# Reshaping a nanobody's contacts with a DUF370 domain-containing protein

The target is a DUF370 domain-containing protein from Thermaerobacter, and the binder is a nanobody. Residues are numbered sequentially along each chain shown.

Target sequence: MFLHIGSDAILPCREIVAILDAELLRHSQAVRDLVALQQLEKRVTDLSGGQPRSIVVADRGIFLSPISVLTLRRRGNVLLTEGTAPAR

Starting nanobody: QVQLQESGGGLVQAGGSLRLSCAASGNTSGIVATGWYRQAPGKEREFVASILPSGYSRYADSVKGRFTISRDNAKNTVYLQMNSLKPEDTAVYYCAVIYLPSPRSKKLTQYWGQGTQVTVSS

Structure prediction before any mutation:
Amino acid sequence: MFLHIGSDAILPCREIVAILDAELLRHSQAVRDLVALQQLEKRVTDLSGGQPRSIVVADRGIFLSPISVLTLRRRGNVLLTEGTAPAR
Amino acid sequence: QVQLQESGGGLVQAGGSLRLSCAASGNTSGIVATGWYRQAPGKEREFVASILPSGYSRYADSVKGRFTISRDNAKNTVYLQMNSLKPEDTAVYYCAVIYLPSPRSKKLTQYWGQGTQVTVSS
């Protein structure tokens, strides 16, 4: 199960810890601190050209995605539902 | 805009100590975090240590217990105290900041200093 998060980037869904709204960079010191520390350790990938709509927190680091939180969660839910539907 | 100036590098014998300084000037209120990096000849630039305005610090495994990062907010300066230096610590040391240019921006930008040479002789 993989999630497309912008550009050519895909992630295994099992590696995704959280999908956060990029507006939290403006309003949450905790989110700014997390992203800044990860960036200093070269673990941030900006897929958005500096205009992120979501922050994808994964085991391997942080991805700044141009795709909205709502859209990413719908993509993940559709993939999980299609892969896990029980016999009816 | 922010400018960074490193100082304190030099030649030291193995087992010795140095203290590096990274002085920030300009619009320093946008600094979110500060880090130290190093680059030995023929190698990639590597993370050494980082510090938040709160004082929370992180270190590369290779320097834990020997190096200490600290900050002096009044001087807008971050320090790297390097103790028990080894020849493998020989490198150009760079400071960098993660910078948010305005409260409305979602783009975190990284600025680099010019670097300072540290040479540890055996």

Every structure and every binding outcome described here was computed by a model; none is a laboratory result.

## Leucine in place of Lys106

The first candidate carried leucine in place of Lys106, in the nanobody's third binding loop, CDR3. In the starting design, this lysine lay against the target's Ala22, Glu23, Arg26 and Pro52. It also formed a salt bridge with Glu23 and a side-chain hydrogen bond to the backbone of Pro52.

The candidate was predicted to bind about as well as the start, so the starting design remained the running best. Leucine kept the contacts with Ala22, Arg26 and Pro52 but lost both polar links. A plausible reading is that greasy contact made up for the lost charge pairing, leaving little net change.

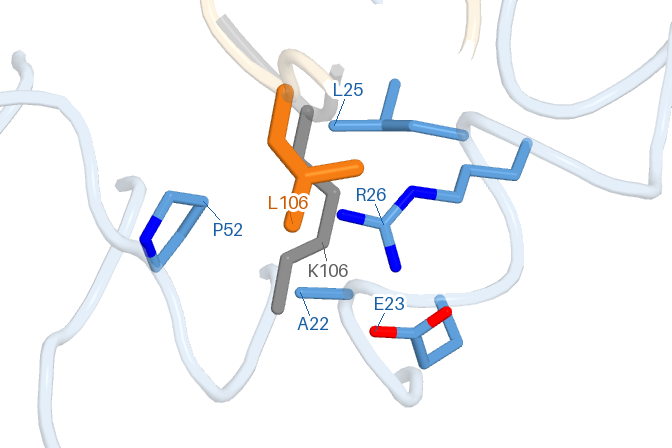
Leucine in place of the nanobody's Lys106, with the target's Ala22, Glu23, Leu25, Arg26 and Pro52; the old side chain is gray, the new one orange and the target's residues blue. The close-ups each come from a single predicted structure, whose polar contacts are dashed; some don't hold up in repeat predictions, and the text doesn't count them.

## Serine in place of Thr34

The next candidate had serine in place of Thr34 in CDR1, the first binding loop. The threonine sat at the edge of the interface, with only a slight contact to the target's Leu40.

This candidate was predicted to bind worse than the running best, and the threonine stayed. Serine made the same marginal contact with Leu40, so the contact pattern does not account for the drop. Serine lacks threonine's methyl group, and losing that small nonpolar surface beside a leucine may have contributed.

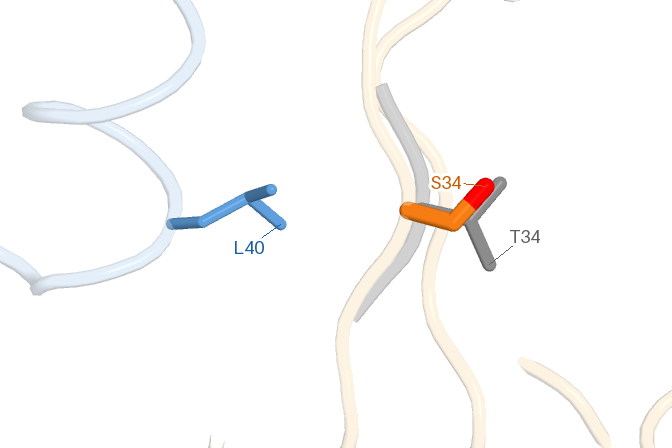
Serine in place of the nanobody's Thr34, near the target's Leu40.

## Glutamate in place of Arg104, isoleucine in place of Lys107

Two neighbouring CDR3 residues changed together: glutamate replaced Arg104, and isoleucine replaced Lys107. Arg104 had been only marginally in contact with the target's Arg26, while Lys107 lay against the target's Gly50.

The pair was predicted to bind better than the running best, and both substitutions were carried forward. The backbone of Glu104 now hydrogen-bonded to the target's Arg26, and Ile107 still rested on Gly50. Exchanging a positive for a negative charge near an arginine probably eased repulsion there, while isoleucine offered a nonpolar surface without lysine's charge. Because the two arrived together, their shares of the gain cannot be separated.

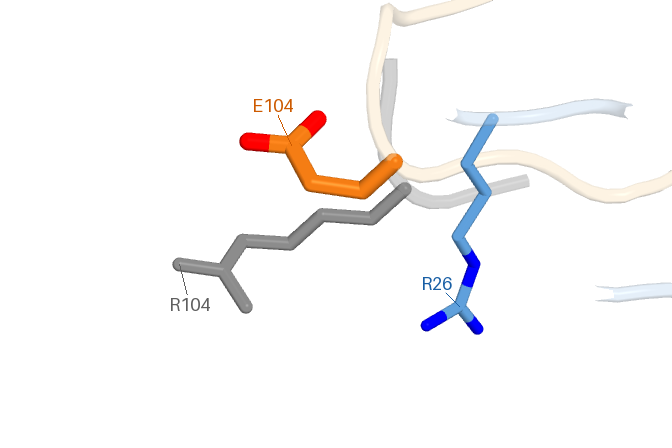
Glutamate in place of the nanobody's Arg104, near the target's Arg26.

## Tryptophan in place of Ser50, arginine in place of Lys106

This candidate put tryptophan in place of Ser50, in CDR2, the second binding loop, and arginine in place of Lys106. Ser50 had a light contact with the target's Leu37 and Leu40. Lys106 touched Ala22, Glu23 and Arg26, with its salt bridge to Glu23 and its bond to the Pro52 backbone still present.

The candidate was predicted to bind far worse than the running best, which was left unchanged. The model could not settle on a reliable arrangement of the complex, so no new contacts can be described with confidence. Arginine preserves lysine's positive charge, whereas tryptophan is far bulkier than serine; crowding at position 50 is therefore a reasonable suspicion, though the pair does not prove it.

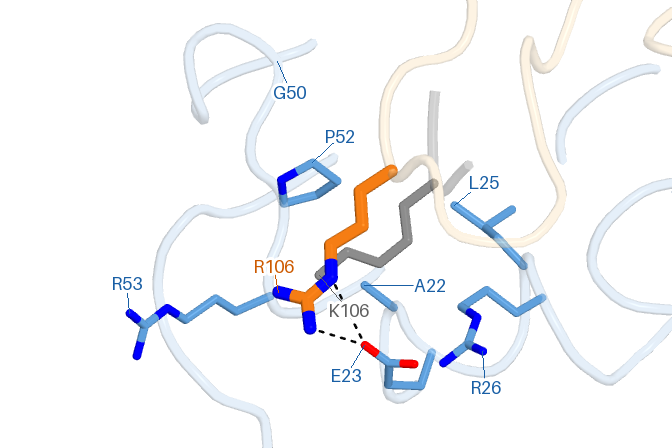
Arginine in place of the nanobody's Lys106, with the target's Ala22, Glu23, Leu25, Arg26, Gly50, Pro52 and Arg53.

## Tryptophan in place of Gln110

Here tryptophan took the place of Gln110, near the end of CDR3. The glutamine had slight contact with the target's Gln39 and Leu40.

The prediction was far worse binding than the running best, so Gln110 was retained. Once more the modelled complex was too uncertain to yield trustworthy contacts. Tryptophan is much larger and less polar than glutamine, and it may simply have been too big for a position beside a polar target residue.

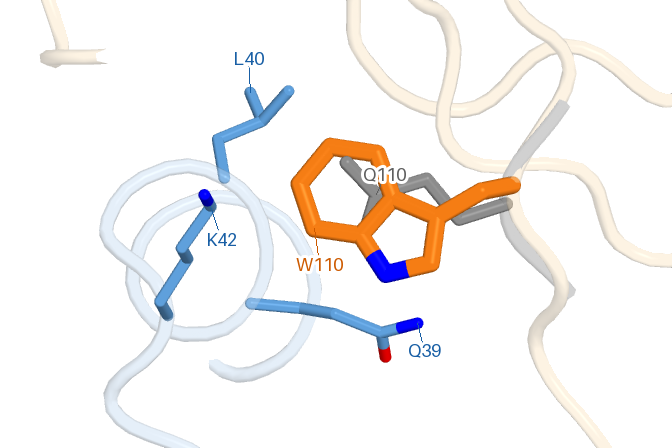
Tryptophan in place of the nanobody's Gln110, with the target's Gln39, Leu40 and Lys42.

## Threonine in place of Val32, isoleucine in place of Leu52

The next pair placed threonine at Val32 in CDR1 and isoleucine at Leu52 in CDR2. Val32 lay against the target's Arg32 and Ala36; Leu52 lay against Asp33 and Leu37.

Together they were predicted to bind worse than the running best, and neither was kept. Thr32 had only faint contact with Asp33 and Ala36, while Ile52 held on to both of leucine's partners. Elsewhere, the nanobody's Ala33 gained contact with the target's Ala36, but the backbone bond from the nanobody's Arg45 to the target's Lys42 disappeared. Threonine's polar hydroxyl probably suited the Ala36 surface less well than valine's methyl, but this candidate alone cannot apportion the loss.

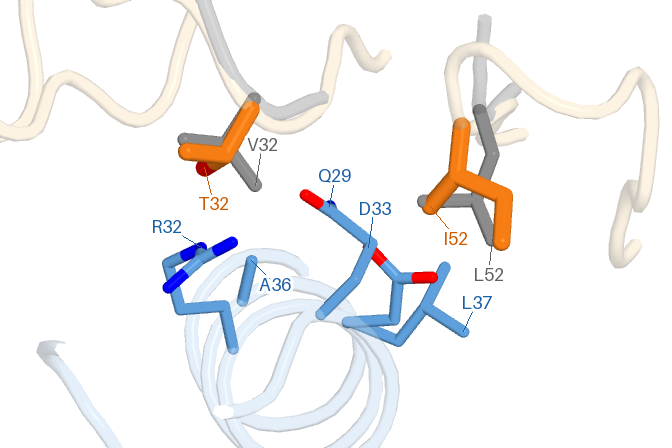
Threonine in place of the nanobody's Val32 and isoleucine in place of its Leu52, with the target's Gln29, Arg32, Asp33, Ala36 and Leu37.

## Threonine in place of Val32

Threonine was then tested at Val32 by itself, with Leu52 intact. The valine being replaced still rested on the target's Arg32 and Ala36.

This candidate, too, was predicted to bind worse than the running best, and valine stayed. As in the pair, threonine retained only weak contact with Asp33 and Ala36. The two side chains are similar in size, so the added polarity is the likelier problem. The result shows that the threonine substitution was unfavorable on its own; it does not show whether isoleucine at position 52 was harmless.

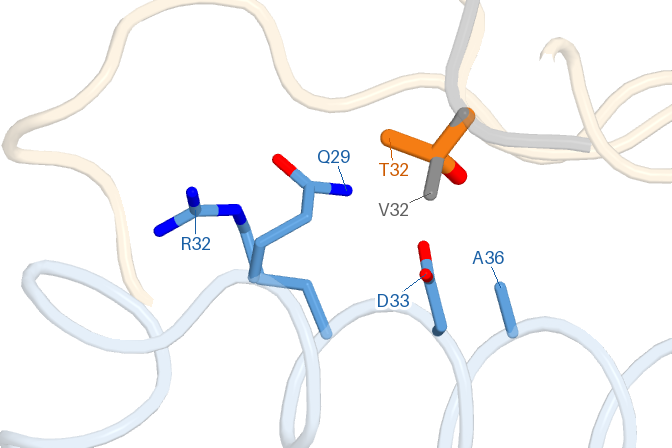
Threonine alone in place of the nanobody's Val32, with the target's Gln29, Arg32, Asp33 and Ala36.

## Valine in place of Leu52

Valine replaced Leu52 in CDR2, where the leucine bridged the target's Asp33 and Leu37.

Predicted binding fell far below that of the running best, and the leucine was retained. The model gave no dependable placement for the complex, leaving valine's contacts unknown. Valine is nonpolar like leucine but shorter, so a loss of reach towards Leu37 is a sensible inference.

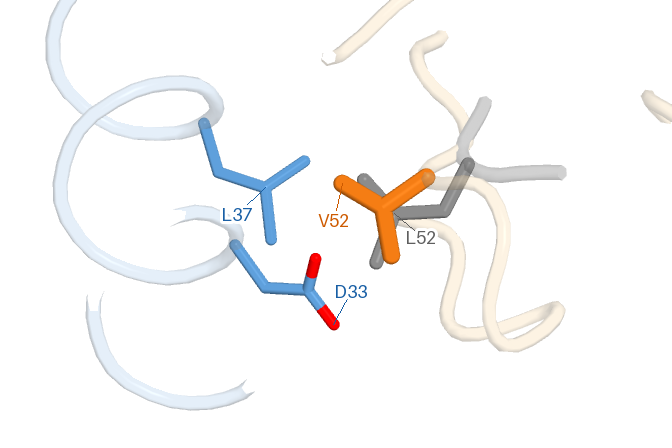
Valine in place of the nanobody's Leu52, near the target's Asp33 and Leu37.

## Glycine in place of Lys106

Position 106 came up again, this time with glycine in place of the lysine. In the running best, Lys106 touched the target's Ala22, Glu23 and Arg26, paired with Glu23 and hydrogen-bonded to the Pro52 backbone.

Despite all that it removed, the substitution was predicted to improve binding, and glycine joined the running best. Gly106 made only slight contact with the target's Leu25 and Arg26. The listed contacts do not explain the gain. Glycine is the most flexible residue, so one possibility is that freedom in the CDR3 backbone was worth more here than the lysine's interactions.

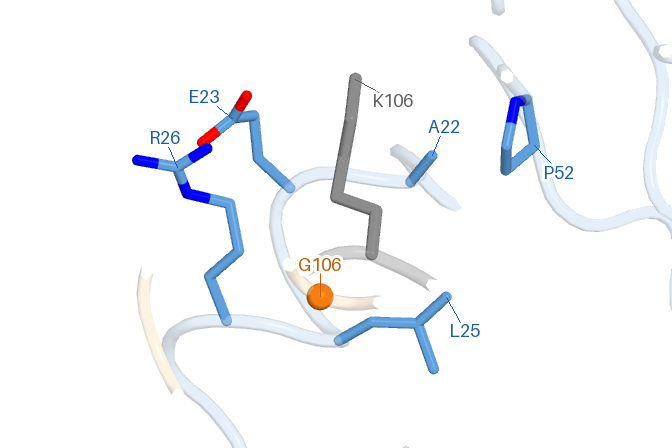
Glycine in place of the nanobody's Lys106, with the target's Ala22, Glu23, Leu25, Arg26 and Pro52.

## Proline in place of Ser50, phenylalanine in place of Tyr56

Two CDR2 substitutions came together: proline for Ser50 and phenylalanine for Tyr56. Ser50 now rested on the target's Leu40, and Tyr56 on its Leu37.

The pair was predicted to bind far worse than the running best and was dropped. Pro50 shifted to Leu37, and Phe56 kept its contact there. The nanobody's Ala33 gained contact with Leu40, but Val32 lost Arg32, Tyr37 lost Lys42, and Arg45 lost its backbone bond to Lys42. Proline's rigidity may have disturbed the loop, although the missing tyrosine hydroxyl could also have mattered.

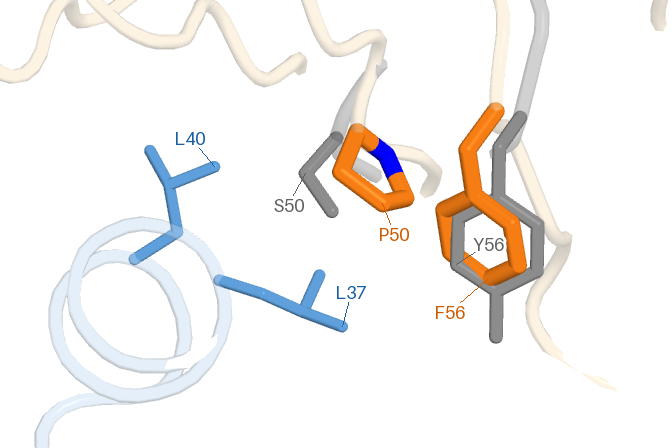
Proline in place of the nanobody's Ser50 and phenylalanine in place of its Tyr56, with the target's Leu37 and Leu40.

## Leucine in place of Val32

Leucine replaced Val32, which still sat against the target's Arg32 and Ala36.

The outcome was predicted binding far worse than the running best, so valine was kept again. Leu32 touched the same two target residues. Around it, the nanobody's Ala33 gained Leu40 and Pro103 gained Arg26, while Tyr37 lost Lys42 and Glu104 lost its backbone bond to Arg26. Leucine is just as nonpolar as valine but larger, so its extra bulk may have pushed neighbouring contacts out of place.

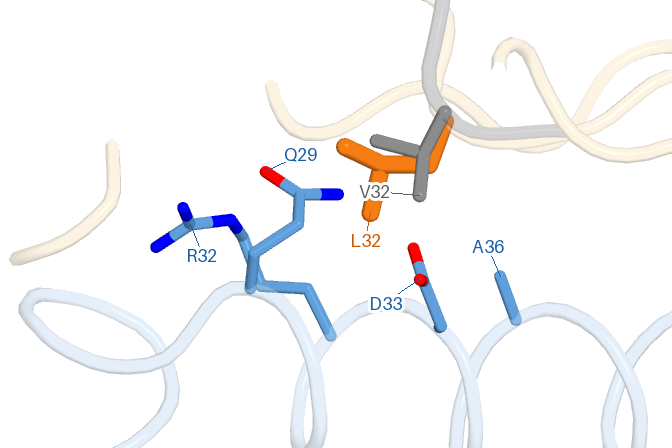
Leucine in place of the nanobody's Val32, with the target's Gln29, Arg32, Asp33 and Ala36.

## Valine in place of Ser50

Valine was tried alone at Ser50, the small polar residue resting on the target's Leu40.

It was predicted to bind far worse than the running best, and serine remained. No reliable pose emerged, so the contacts cannot supply a reason. Valine should suit a leucine surface in principle; its greater bulk, or the loss of serine's hydroxyl, may have outweighed that advantage.

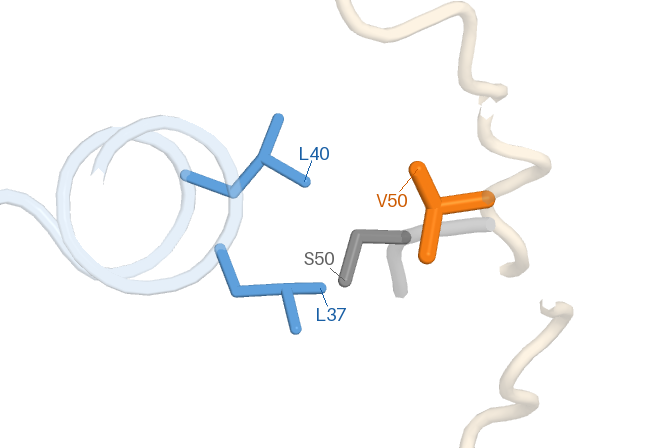
Valine in place of the nanobody's Ser50, near the target's Leu37 and Leu40.

## Glutamine in place of Leu52

Glutamine took the place of Leu52, whose side chain lay against the target's Asp33 and Leu37.

This candidate was predicted to bind far worse, and the running best kept its leucine. The complex was again modelled without a dependable arrangement. Glutamine has the length to reach outwards but carries a polar end, which was probably a poor match for Leu37.

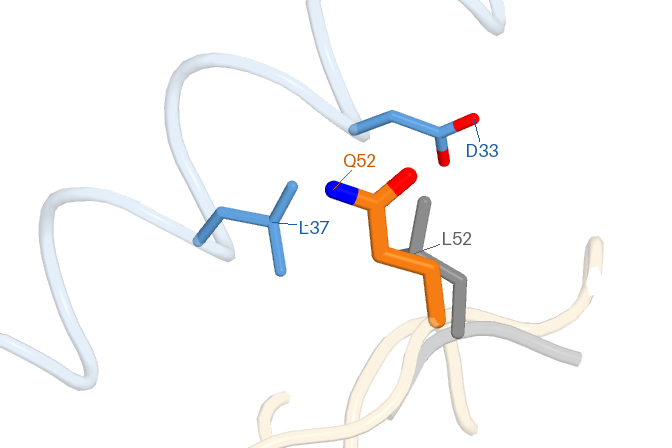
Glutamine in place of the nanobody's Leu52, laid onto the earlier design's pose, with the target's Asp33 and Leu37.

## Alanine in place of Gly106

Alanine replaced Gly106, adding a single methyl group where glycine had lightly touched the target's Leu25 and Arg26.

The candidate was predicted to bind worse than the running best, and glycine stayed. Ala106 made firmer contact with Leu25, so more contact did not bring a better prediction. Alanine restricts the backbone more than glycine does, which fits the idea that flexibility matters at this point in the loop.

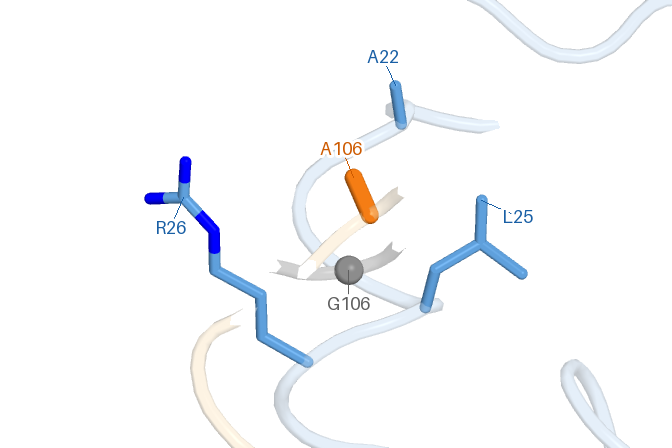
Alanine in place of the nanobody's Gly106, with the target's Ala22, Leu25 and Arg26.

## Serine in place of Leu52

Serine replaced Leu52, again at the contact with the target's Asp33 and Leu37.

Predicted binding was far worse than for the running best, and the leucine was left in place. The model offered no trustworthy pose. Serine is both short and polar, so it probably could not replace leucine's nonpolar contact with Leu37.

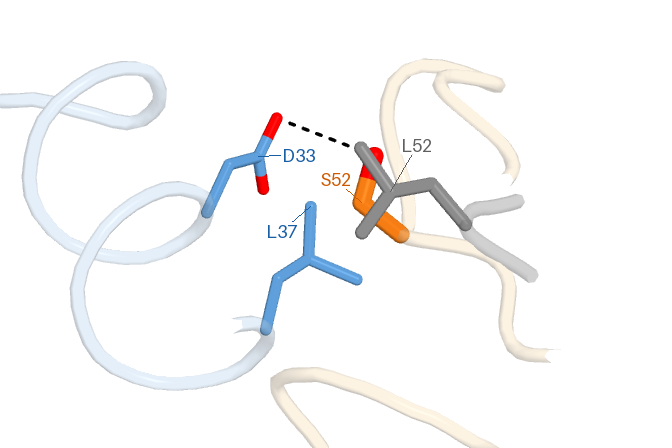
Serine in place of the nanobody's Leu52, near the target's Asp33 and Leu37.

## Aspartate in place of Tyr99

Aspartate replaced Tyr99 in CDR3, a tyrosine with no steady contact with the target.

The candidate was predicted to bind better than the running best, and aspartate was adopted. Asp99 did not touch the target either. Nearby, however, the nanobody's Pro101 came to rest on Arg26, Ser102 formed a backbone bond to Arg26, and the backbone bond of Glu104 moved from Arg26 to Gln51. The smaller, charged residue may have helped the loop adopt this arrangement, but its own contacts cannot explain the gain.

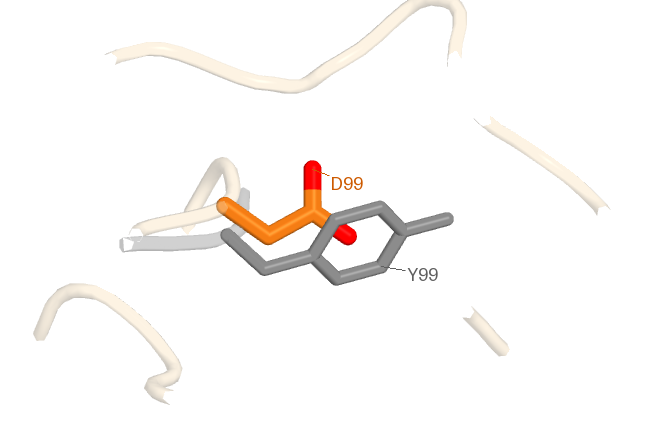
Aspartate in place of the nanobody's Tyr99, with no target residue close enough to be drawn.

## The final design

The last candidate adopted was also the overall best. It combined aspartate at 99, glutamate at 104, glycine at 106 and isoleucine at 107, and was predicted to bind far better than the start. Confidence in its modelled interface was moderate.

Final nanobody: QVQLQESGGGLVQAGGSLRLSCAASGNTSGIVATGWYRQAPGKEREFVASILPSGYSRYADSVKGRFTISRDNAKNTVYLQMNSLKPEDTAVYYCAVIDLPSPESGILTQYWGQGTQVTVSS

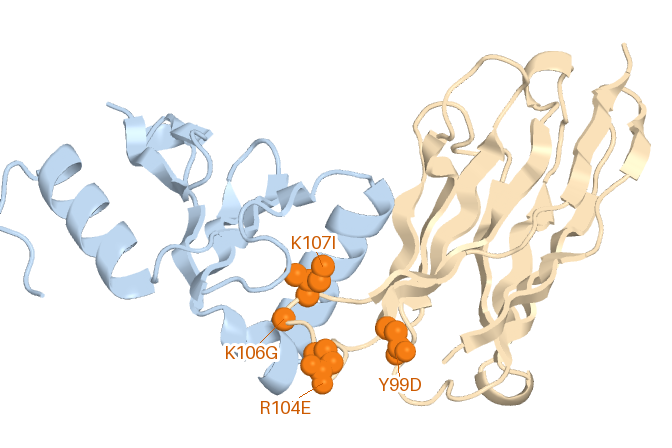
The whole final complex, with the target in pale blue, the nanobody in pale orange and the side chains that differ from the start as orange spheres.

## What this target wants from a binder

The predictions favor a compact nonpolar centre facing the target's Ala36, Leu37 and Leu40. At position 52, leucine is the safest choice: valine, glutamine and serine all did far worse, and isoleucine was tested only alongside an unfavorable partner. Position 32 favors valine, since threonine was too polar and leucine perhaps too large. Small, polar serine suits position 50; valine failed there alone, and tryptophan and proline failed in pairs. Threonine at 34 and glutamine at 110 are also worth keeping.

Around this centre, the modelled contacts suggest retaining Ile98 against Ala36, Gln39 and Leu40, and Arg58 for its salt bridge with the target's Glu41. Neither was varied, so their importance remains untested.

In CDR3, the predictions favor less positive charge near the target's Arg26 and a flexible backbone. Glutamate at 104 and isoleucine at 107 helped as a pair, glycine at 106 surpassed both lysine and alanine, and aspartate at 99 helped without touching the target. What to avoid is bulk at tight positions, polarity where leucine or valine meets the nonpolar surface, and the assumption that more contacts must mean stronger predicted binding.